The target is a Micromonospora protein, or possibly one domain of it, annotated as T3SS (YopN, CesT) and YbjN peptide-binding chaperone 1.

Target sequence: MNRTDGKAIAALFEQIGWTCEVVDEHTVVTGYRCPVPGYHYPLLIEVKATPHWVYLRALLQREVSFAARGPVLRLISELNVHSRQAKFLLVQGCVVIQAEVPAVQWHPGVFQDMLQTVCRLGTYSGVEISVLATDLTVGVLFEAVQRRAEEADAHTLLGQPEQELDFDISVNRIQDWSQPSEGDA

The binder is a 124-residue nanobody, and both chains are numbered sequentially rather than by an antibody scheme.

Starting sequence: QVKLEESGGGLVQAGGSLRLSCAASERLSGDYTMAWFRQAPGAEREFVAVIRWSDGSTYYADSVKGRFTISRDNAKVTVYLQMNNLKREDTAVYFCAVGGKFGSRTQPEQYDYWGQGTQVTVSS

A model of the two together, with the target as the first chain:
Amino acid sequence: MNRTDGKAIAALFEQIGWTCEVVDEHTVVTGYRCPVPGYHYPLLIEVKATPHWVYLRALLQREVSFAARGPVLRLISELNVHSRQAKFLLVQGCVVIQAEVPAVQWHPGVFQDMLQTVCRLGTYSGVEISVLATDLTVGVLFEAVQRRAEEADAHTLLGQPEQELDFDISVNRIQDWSQPSEGDA
Amino acid sequence: QVKLEESGGGLVQAGGSLRLSCAASERLSGDYTMAWFRQAPGAEREFVAVIRWSDGSTYYADSVKGRFTISRDNAKVTVYLQMNNLKREDTAVYFCAVGGKFGSRTQPEQYDYWGQGTQVTVSS
């Protein structure tokens, strides 16, 4: 039995009352509306299995302005110091939260922990990252505050706007998943 | 703005049955989910059951599994909750909700539209 094929992954979601869609033999997509005060921040979530690794990735921010990439990289570098199991990445101009595990370690408990962690990280930081990514004035102020907090750490990672990982964000094309359409039959 | 109207609540003896209905004010398009939640006095809103509109797949809270059945009438954009073998702990206001096609279906914050609720009271 292949625990990492798309139908098996979809069954893990169904067992916890999550609706999802099998995109191909090794890829399942779903979403989560991160509850923040007065708003729901949408995360589009992909689980993709390879022969050796299973990745759970949440698309947090689609486009980071060129001017904001440095500030965003600094913010996510600091967030990554304190997170476990998952990390923030800036990939091809998108901010994603990624967890992964060796395929041989894939089981329902690990799946649930990875999903919960990614959703918690999105809830905690999604709005702040989105504002920083799109508002240069807020980005400059936020970077200045962070720099003062981290001056004792001379090796704090400087943002690298052009750093890319080999990462296919297939969920980028999925629109309007979080709310039902109105008015049409 | 989608509006949801619940009906079918009332007083029933333990062991009895009720059928709740929830009708949407207009036809929804695309894929979506419809769910029932309930809230007892002094408690938080609790998930009961959900149906995905496109394929009719369902999911139930453990406390009602085997006793409650969610179903749909696609032509009327109406969802039903058949409640059998009712117990005192089933006493609550029952709410209908509509949400998107993806994600956790057991959390109230995942739903956009809510009905006003219908009271179900199960007597000794």

The site on the target spans residues E14 to E21, strand residues including V29 to R33, P35, H40 and L44, and a C-terminal loop from I174 to G183. Every structure and every effect on binding described here comes from computation, not experiment. Each candidate is compared with the baseline, the best design up to that point.

## Candidate 1: position 28

The mutation is L to N at position 28 in CDR1, where leucine only grazes the target's S181. The candidate is predicted to bind worse and is set aside. Asparagine finds no lasting partner, and binder Q1 and V98 lose contact with target E182 and P180, suggesting a looser hold on the C-terminal loop.

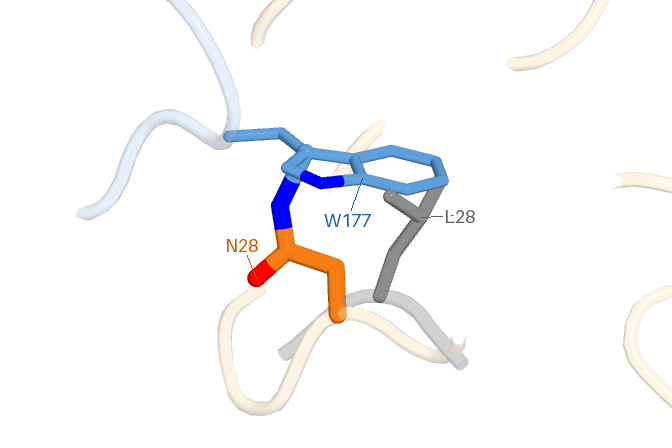
L to N at position 28 near target W177, with the old side chain gray, the new one orange and the target's residues blue. Dashes in these pictures mark polar contacts in a single prediction; the discussion ignores those that don't recur across predictions.

## Candidate 2: position 103

In CDR3, G to L at position 103 replaces a glycine whose backbone hydrogen-bonds to target T19 and T30. Predicted binding is far worse, so glycine stays. Leucine keeps the T19 bonds but not the one to T30, and binder K101 loses its backbone bond to target W177. A side chain here probably crowds the close approach of the two chains.

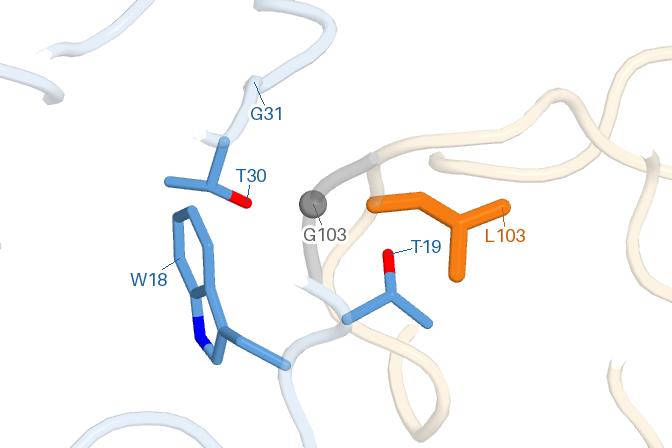
G to L at position 103, with target W18, T19, T30 and G31.

## Candidate 3: position 32

Y to F at position 32 removes the hydroxyl from a CDR1 ring that brushes target P180. This candidate is predicted to bind better and becomes the baseline. Phenylalanine makes no steady contact in this model, and two of the binder's hydrogen bonds to target E182 disappear, so the contacts do not explain the gain.

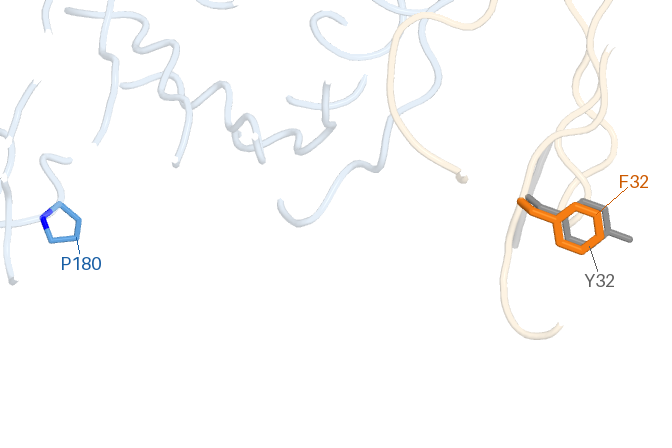
Y to F at position 32, beside target P180.

## Candidate 4: positions 105 and 107

Two CDR3 mutations come together, R to Q at position 105 and Q to W at position 107. The arginine bonds backbone to backbone with target G17 and lies against T19, while the glutamine hydrogen-bonds to target Y32. The pair is predicted to bind far worse and is dropped. No reliable pose emerges. Lost charge or added bulk could be responsible, but the two cannot be separated.

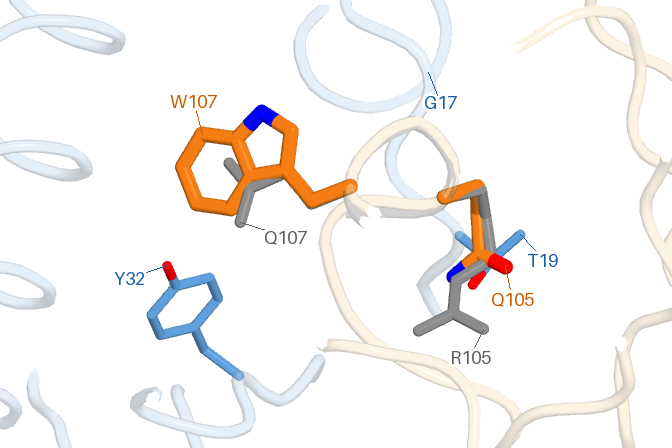
R to Q at position 105 and Q to W at position 107, overlaid on the earlier pose with target G17, T19 and Y32.

## Candidate 5: position 52

R to S at position 52 shortens a CDR2 residue that rests on target T19 and hydrogen-bonds to the backbone of C20. The prediction is for worse binding, and arginine is retained. Serine has no stable contact, probably because it cannot reach that far.

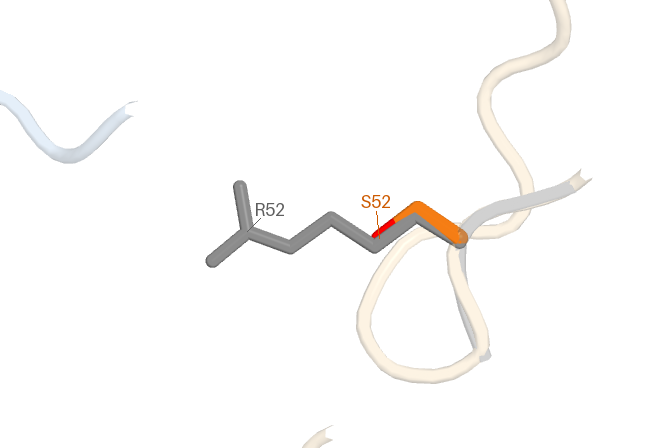
R to S at position 52, with no target residue near enough to be drawn.

## Candidate 6: positions 59 and 103

This candidate combines Y to G at position 59 with G to A at position 103. The CDR2 tyrosine covers target I16 and G17, and the glycine bonds to target T19 and T30. It is predicted to bind much worse and is discarded. With no dependable pose, the loss of the ring cannot be distinguished from crowding by the new methyl group.

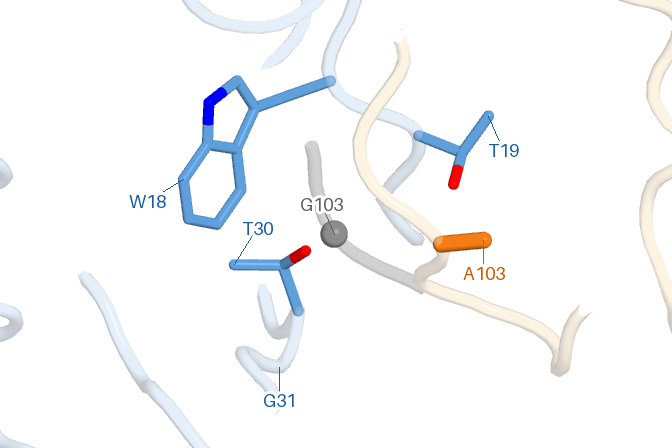
G to A at position 103, overlaid on the earlier pose with target W18, T19, T30 and G31.

## Candidate 7: positions 103 and 111

G to D at position 103 accompanies Y to D at position 111. The glycine bonds to target T19 and T30, whereas the tyrosine scarcely reaches target R33. Far worse binding is predicted, and neither mutation is kept. The pose is too uncertain to read. Burying a charge at 103 may be costly, although the other aspartate could also contribute.

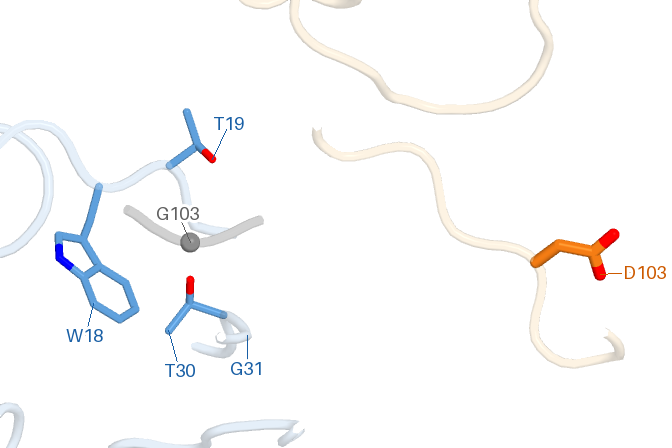
G to D at position 103, overlaid on the earlier pose with target W18, T19, T30 and G31.

## Candidate 8: position 110

Q to E at position 110 alters a CDR3 residue that lies against target Y32 and R33 and hydrogen-bonds to the R33 backbone. The candidate is predicted to bind far worse, leaving the baseline unchanged. Glutamate still touches R33 but forms no salt bridge, and both it and binder Q107 lose contact with target Y32. The likely cause is that a carboxylate cannot donate the hydrogen bond that the amide offers to the target backbone.

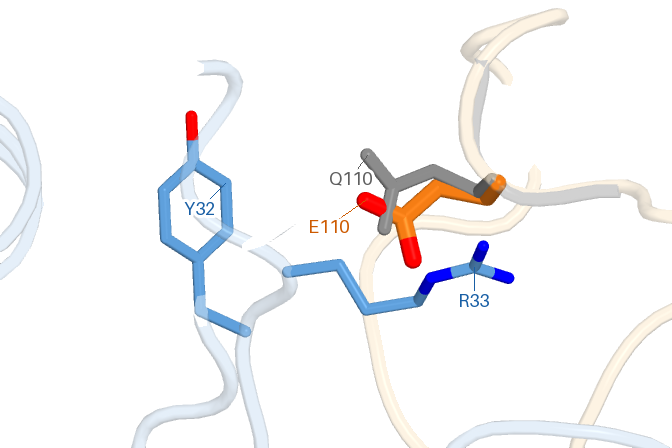
Q to E at position 110, with target Y32 and R33.

## Candidate 9: position 102

F to W at position 102 enlarges a CDR3 ring seated among target C20, E21, V29, T30 and L44. Binding is predicted to be better, and tryptophan enters the baseline. It keeps those contacts and extends to target I174 and W177. Filling this largely hydrophobic pocket more fully appears to outweigh the loss of a salt bridge between binder K101 and target E21.

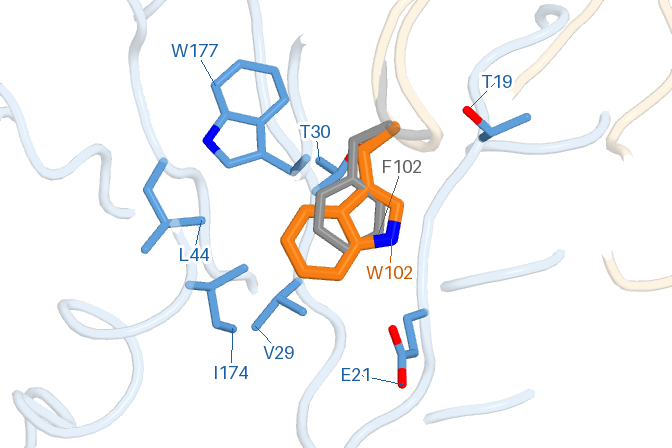
F to W at position 102, among target T19, E21, V29, T30, L44, I174 and W177.

## Candidate 10: position 102

W to V at position 102 puts a small branched residue in place of the ring that spans the pocket from target C20 to W177. This candidate is predicted to bind much worse and is not kept. Valine touches only target T19, C20 and T30. Hydrophobicity alone seems insufficient without the size to reach L44, I174 and W177.

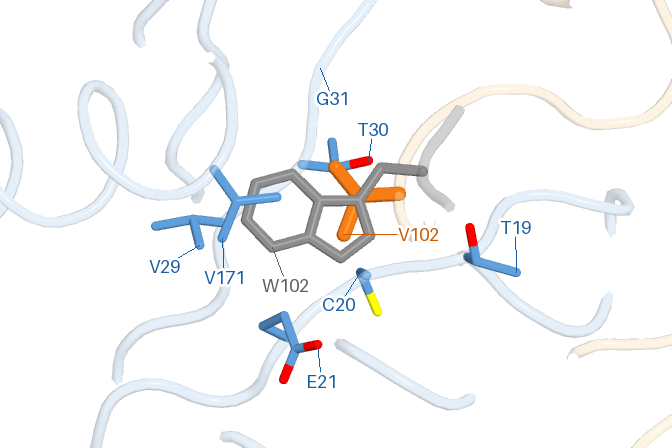
W to V at position 102, with target T19, C20, E21, V29, T30, G31 and V171.

## Candidate 11: position 109

E to Q at position 109 neutralizes a CDR3 residue that rests on target P35 and bonds through its backbone to H40. Predicted binding is about the same, and the baseline stands. Glutamine lies against P35 and H40 and hydrogen-bonds to target Y32, while a few contacts with the C-terminal loop lapse. The charge here appears dispensable.

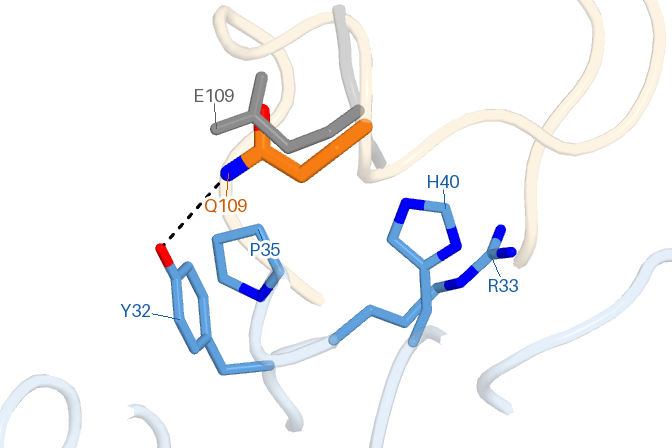
E to Q at position 109, with target Y32, R33, P35 and H40.

## Candidate 12: positions 59 and 99

Y to V at position 59 is paired with G to T at position 99. The tyrosine covers target I16 and G17, and the CDR3 glycine lightly touches target S178 and P180. The combination is predicted to bind worse and is set aside. Threonine gains a hydrogen bond to target R33, but valine has no steady partner, and the binder loses bonds to target T19 and C20. Either mutation might unsettle that edge of the site.

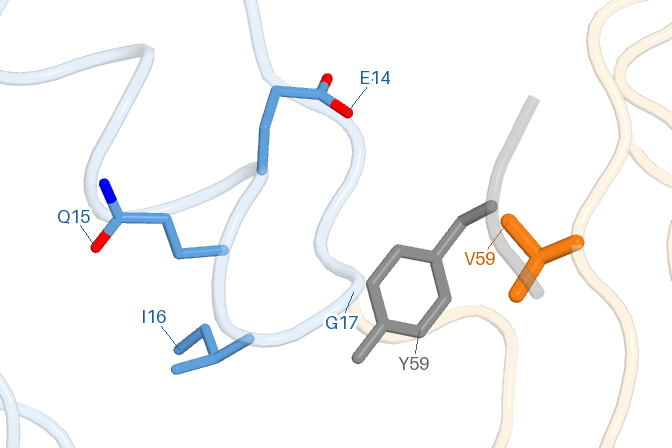
Y to V at position 59, with target E14, Q15, I16 and G17.

## Candidate 13: position 104

S to G at position 104 strips the side chain from a CDR3 residue lying against target W18. Worse binding is predicted, so serine remains. Glycine only skims target G17, W18 and G31. Reduced packing and a more flexible loop are both plausible causes.

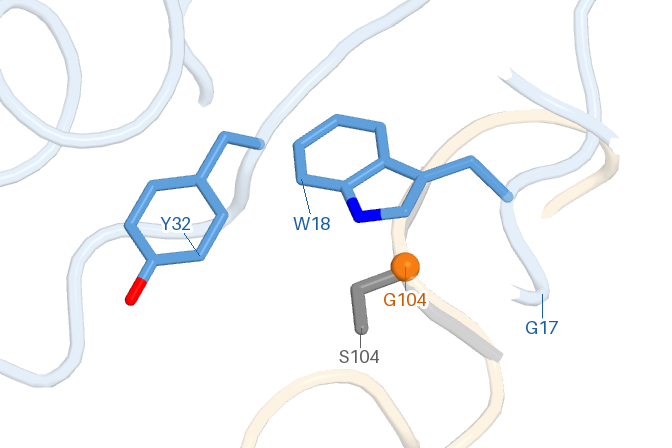
S to G at position 104, with target G17, W18 and Y32.

## Candidate 14: position 103

G to I at position 103 introduces a branched side chain where the binder's backbone bonds to target T19 and T30. The candidate is predicted to bind far worse and is dropped. It yields no trustworthy pose, consistent with too little room at this position.

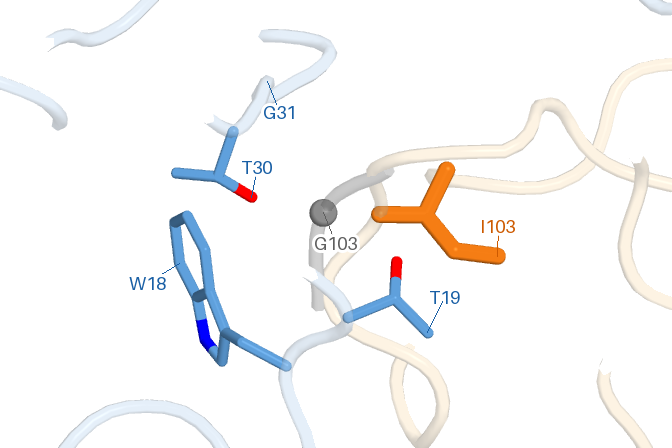
G to I at position 103, with target W18, T19, T30 and G31.

## Candidate 15: positions 104 and 105

The mutations are S to P at position 104 and R to K at position 105. Serine rests on target W18, while arginine bonds to the G17 backbone and lies against T19. Together they are predicted to bind better, and both join the baseline. Proline packs against target W18 and Y32, and lysine preserves the arginine's contacts and charge. Added packing and a stiffer loop may help, but neither mutation can be credited alone.

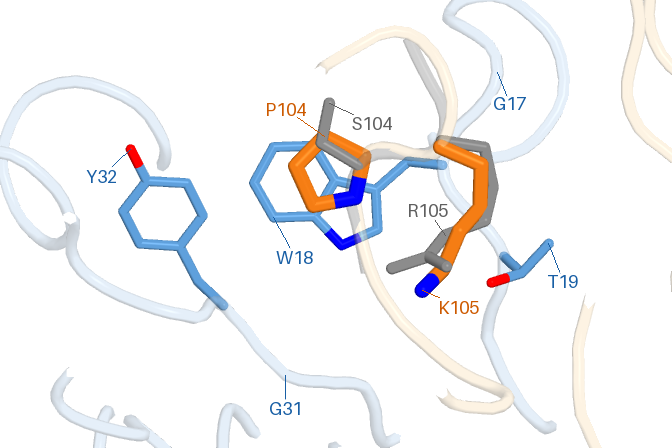
S to P at position 104 and R to K at position 105, with target G17, W18, T19, G31 and Y32.

## Candidate 16: position 100

G to E at position 100 adds a charged side chain where CDR3 passes lightly along target W177 to P180. Predicted binding is worse, and glycine is kept. Glutamate finds no steady partner, the pose shifts, and binder Q1, V2 and R27 lose contacts with target E182 and G183. The side chain may displace the C-terminal loop.

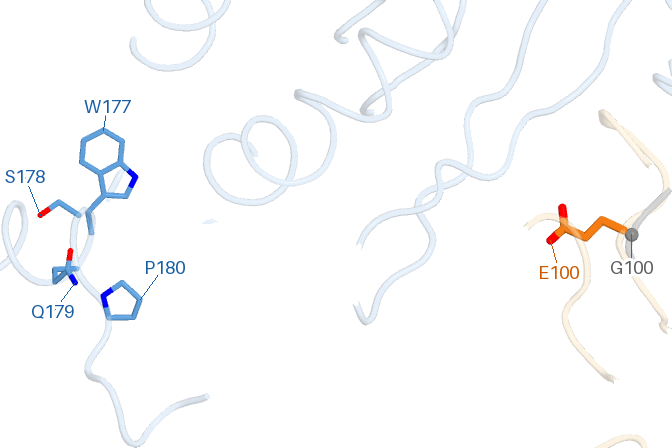
G to E at position 100, with target W177, S178, Q179 and P180.

## Candidate 17: position 103

G to M at position 103 places a flexible side chain on a residue whose backbone now bonds only to target T19. The candidate is predicted to bind far worse and is discarded. The T19 bonds survive and binder K105 gains a salt bridge to target E14, but contacts with target Q15 and E182 are lost. Even a pliable side chain apparently disturbs the wider fit.

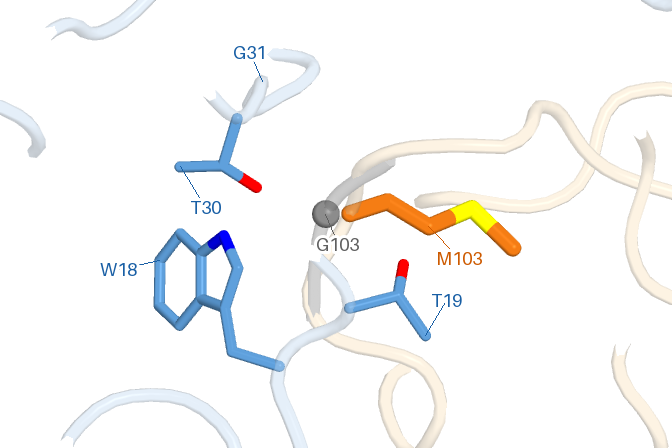
G to M at position 103, with target W18, T19, T30 and G31.

## Candidate 18: position 33

T to D at position 33 changes a CDR1 residue in slight contact with target T19. Much worse binding is predicted, and threonine stays. Aspartate packs against and hydrogen-bonds to T19, and binder K101 gains a salt bridge to target E21. These contacts do not account for the result, though partly burying a charge could.

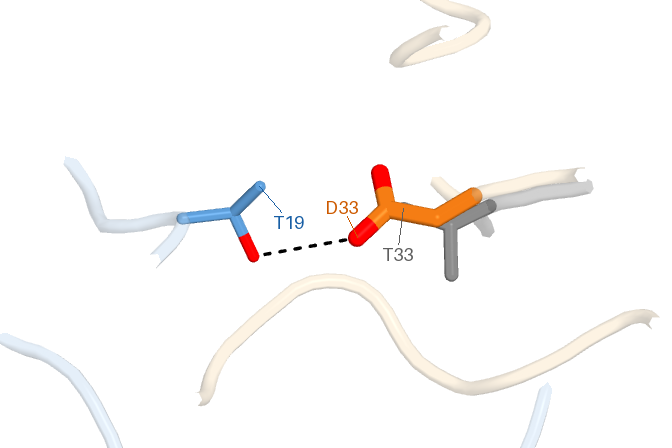
T to D at position 33, beside target T19.

## The resulting design

The best design is candidate 15, which carries Y to F at position 32, F to W at position 102, S to P at position 104 and R to K at position 105. It is predicted to bind far better than the starting nanobody, and its interface is modelled with confidence.

Final sequence: QVKLEESGGGLVQAGGSLRLSCAASERLSGDFTMAWFRQAPGAEREFVAVIRWSDGSTYYADSVKGRFTISRDNAKVTVYLQMNNLKREDTAVYFCAVGGKWGPKTQPEQYDYWGQGTQVTVSS

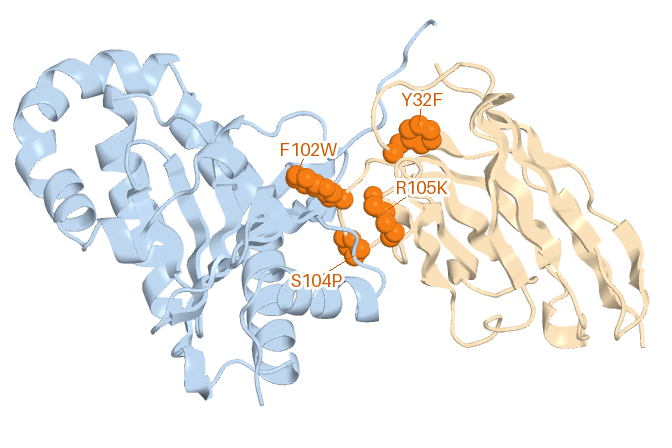
The final complex, with the target pale blue, the binder pale orange and the side chains that differ from the start as orange spheres.

## What the predictions favor

The predictions favor an interface carried by CDR3. Binder position 102 does best with a large aromatic residue, tryptophan among those tried, filling the pocket formed by target C20, E21, V29, T30, L44, I174 and W177. Position 103 favors glycine, with its backbone bonded to target T19, and every candidate with a side chain there is predicted to bind far worse. Proline at 104 and lysine at 105 are favored as a pair along target G17 to T19 and Y32. Position 110 favors a neutral amide that can bond to the backbone of target R33, whereas 109 accepts either glutamate or glutamine.

Around this core, the models prefer the binder's long R52 reaching the target C20 backbone, and nonpolar L28 and F32 beside the C-terminal loop. Binder Y59 over target I16 and G17 seems worth retaining, although it is never mutated alone. The predictions argue against shrinking binder residues 52, 102 or 104, and against acidic side chains at 33, 100 or 110, even when a new hydrogen bond appears.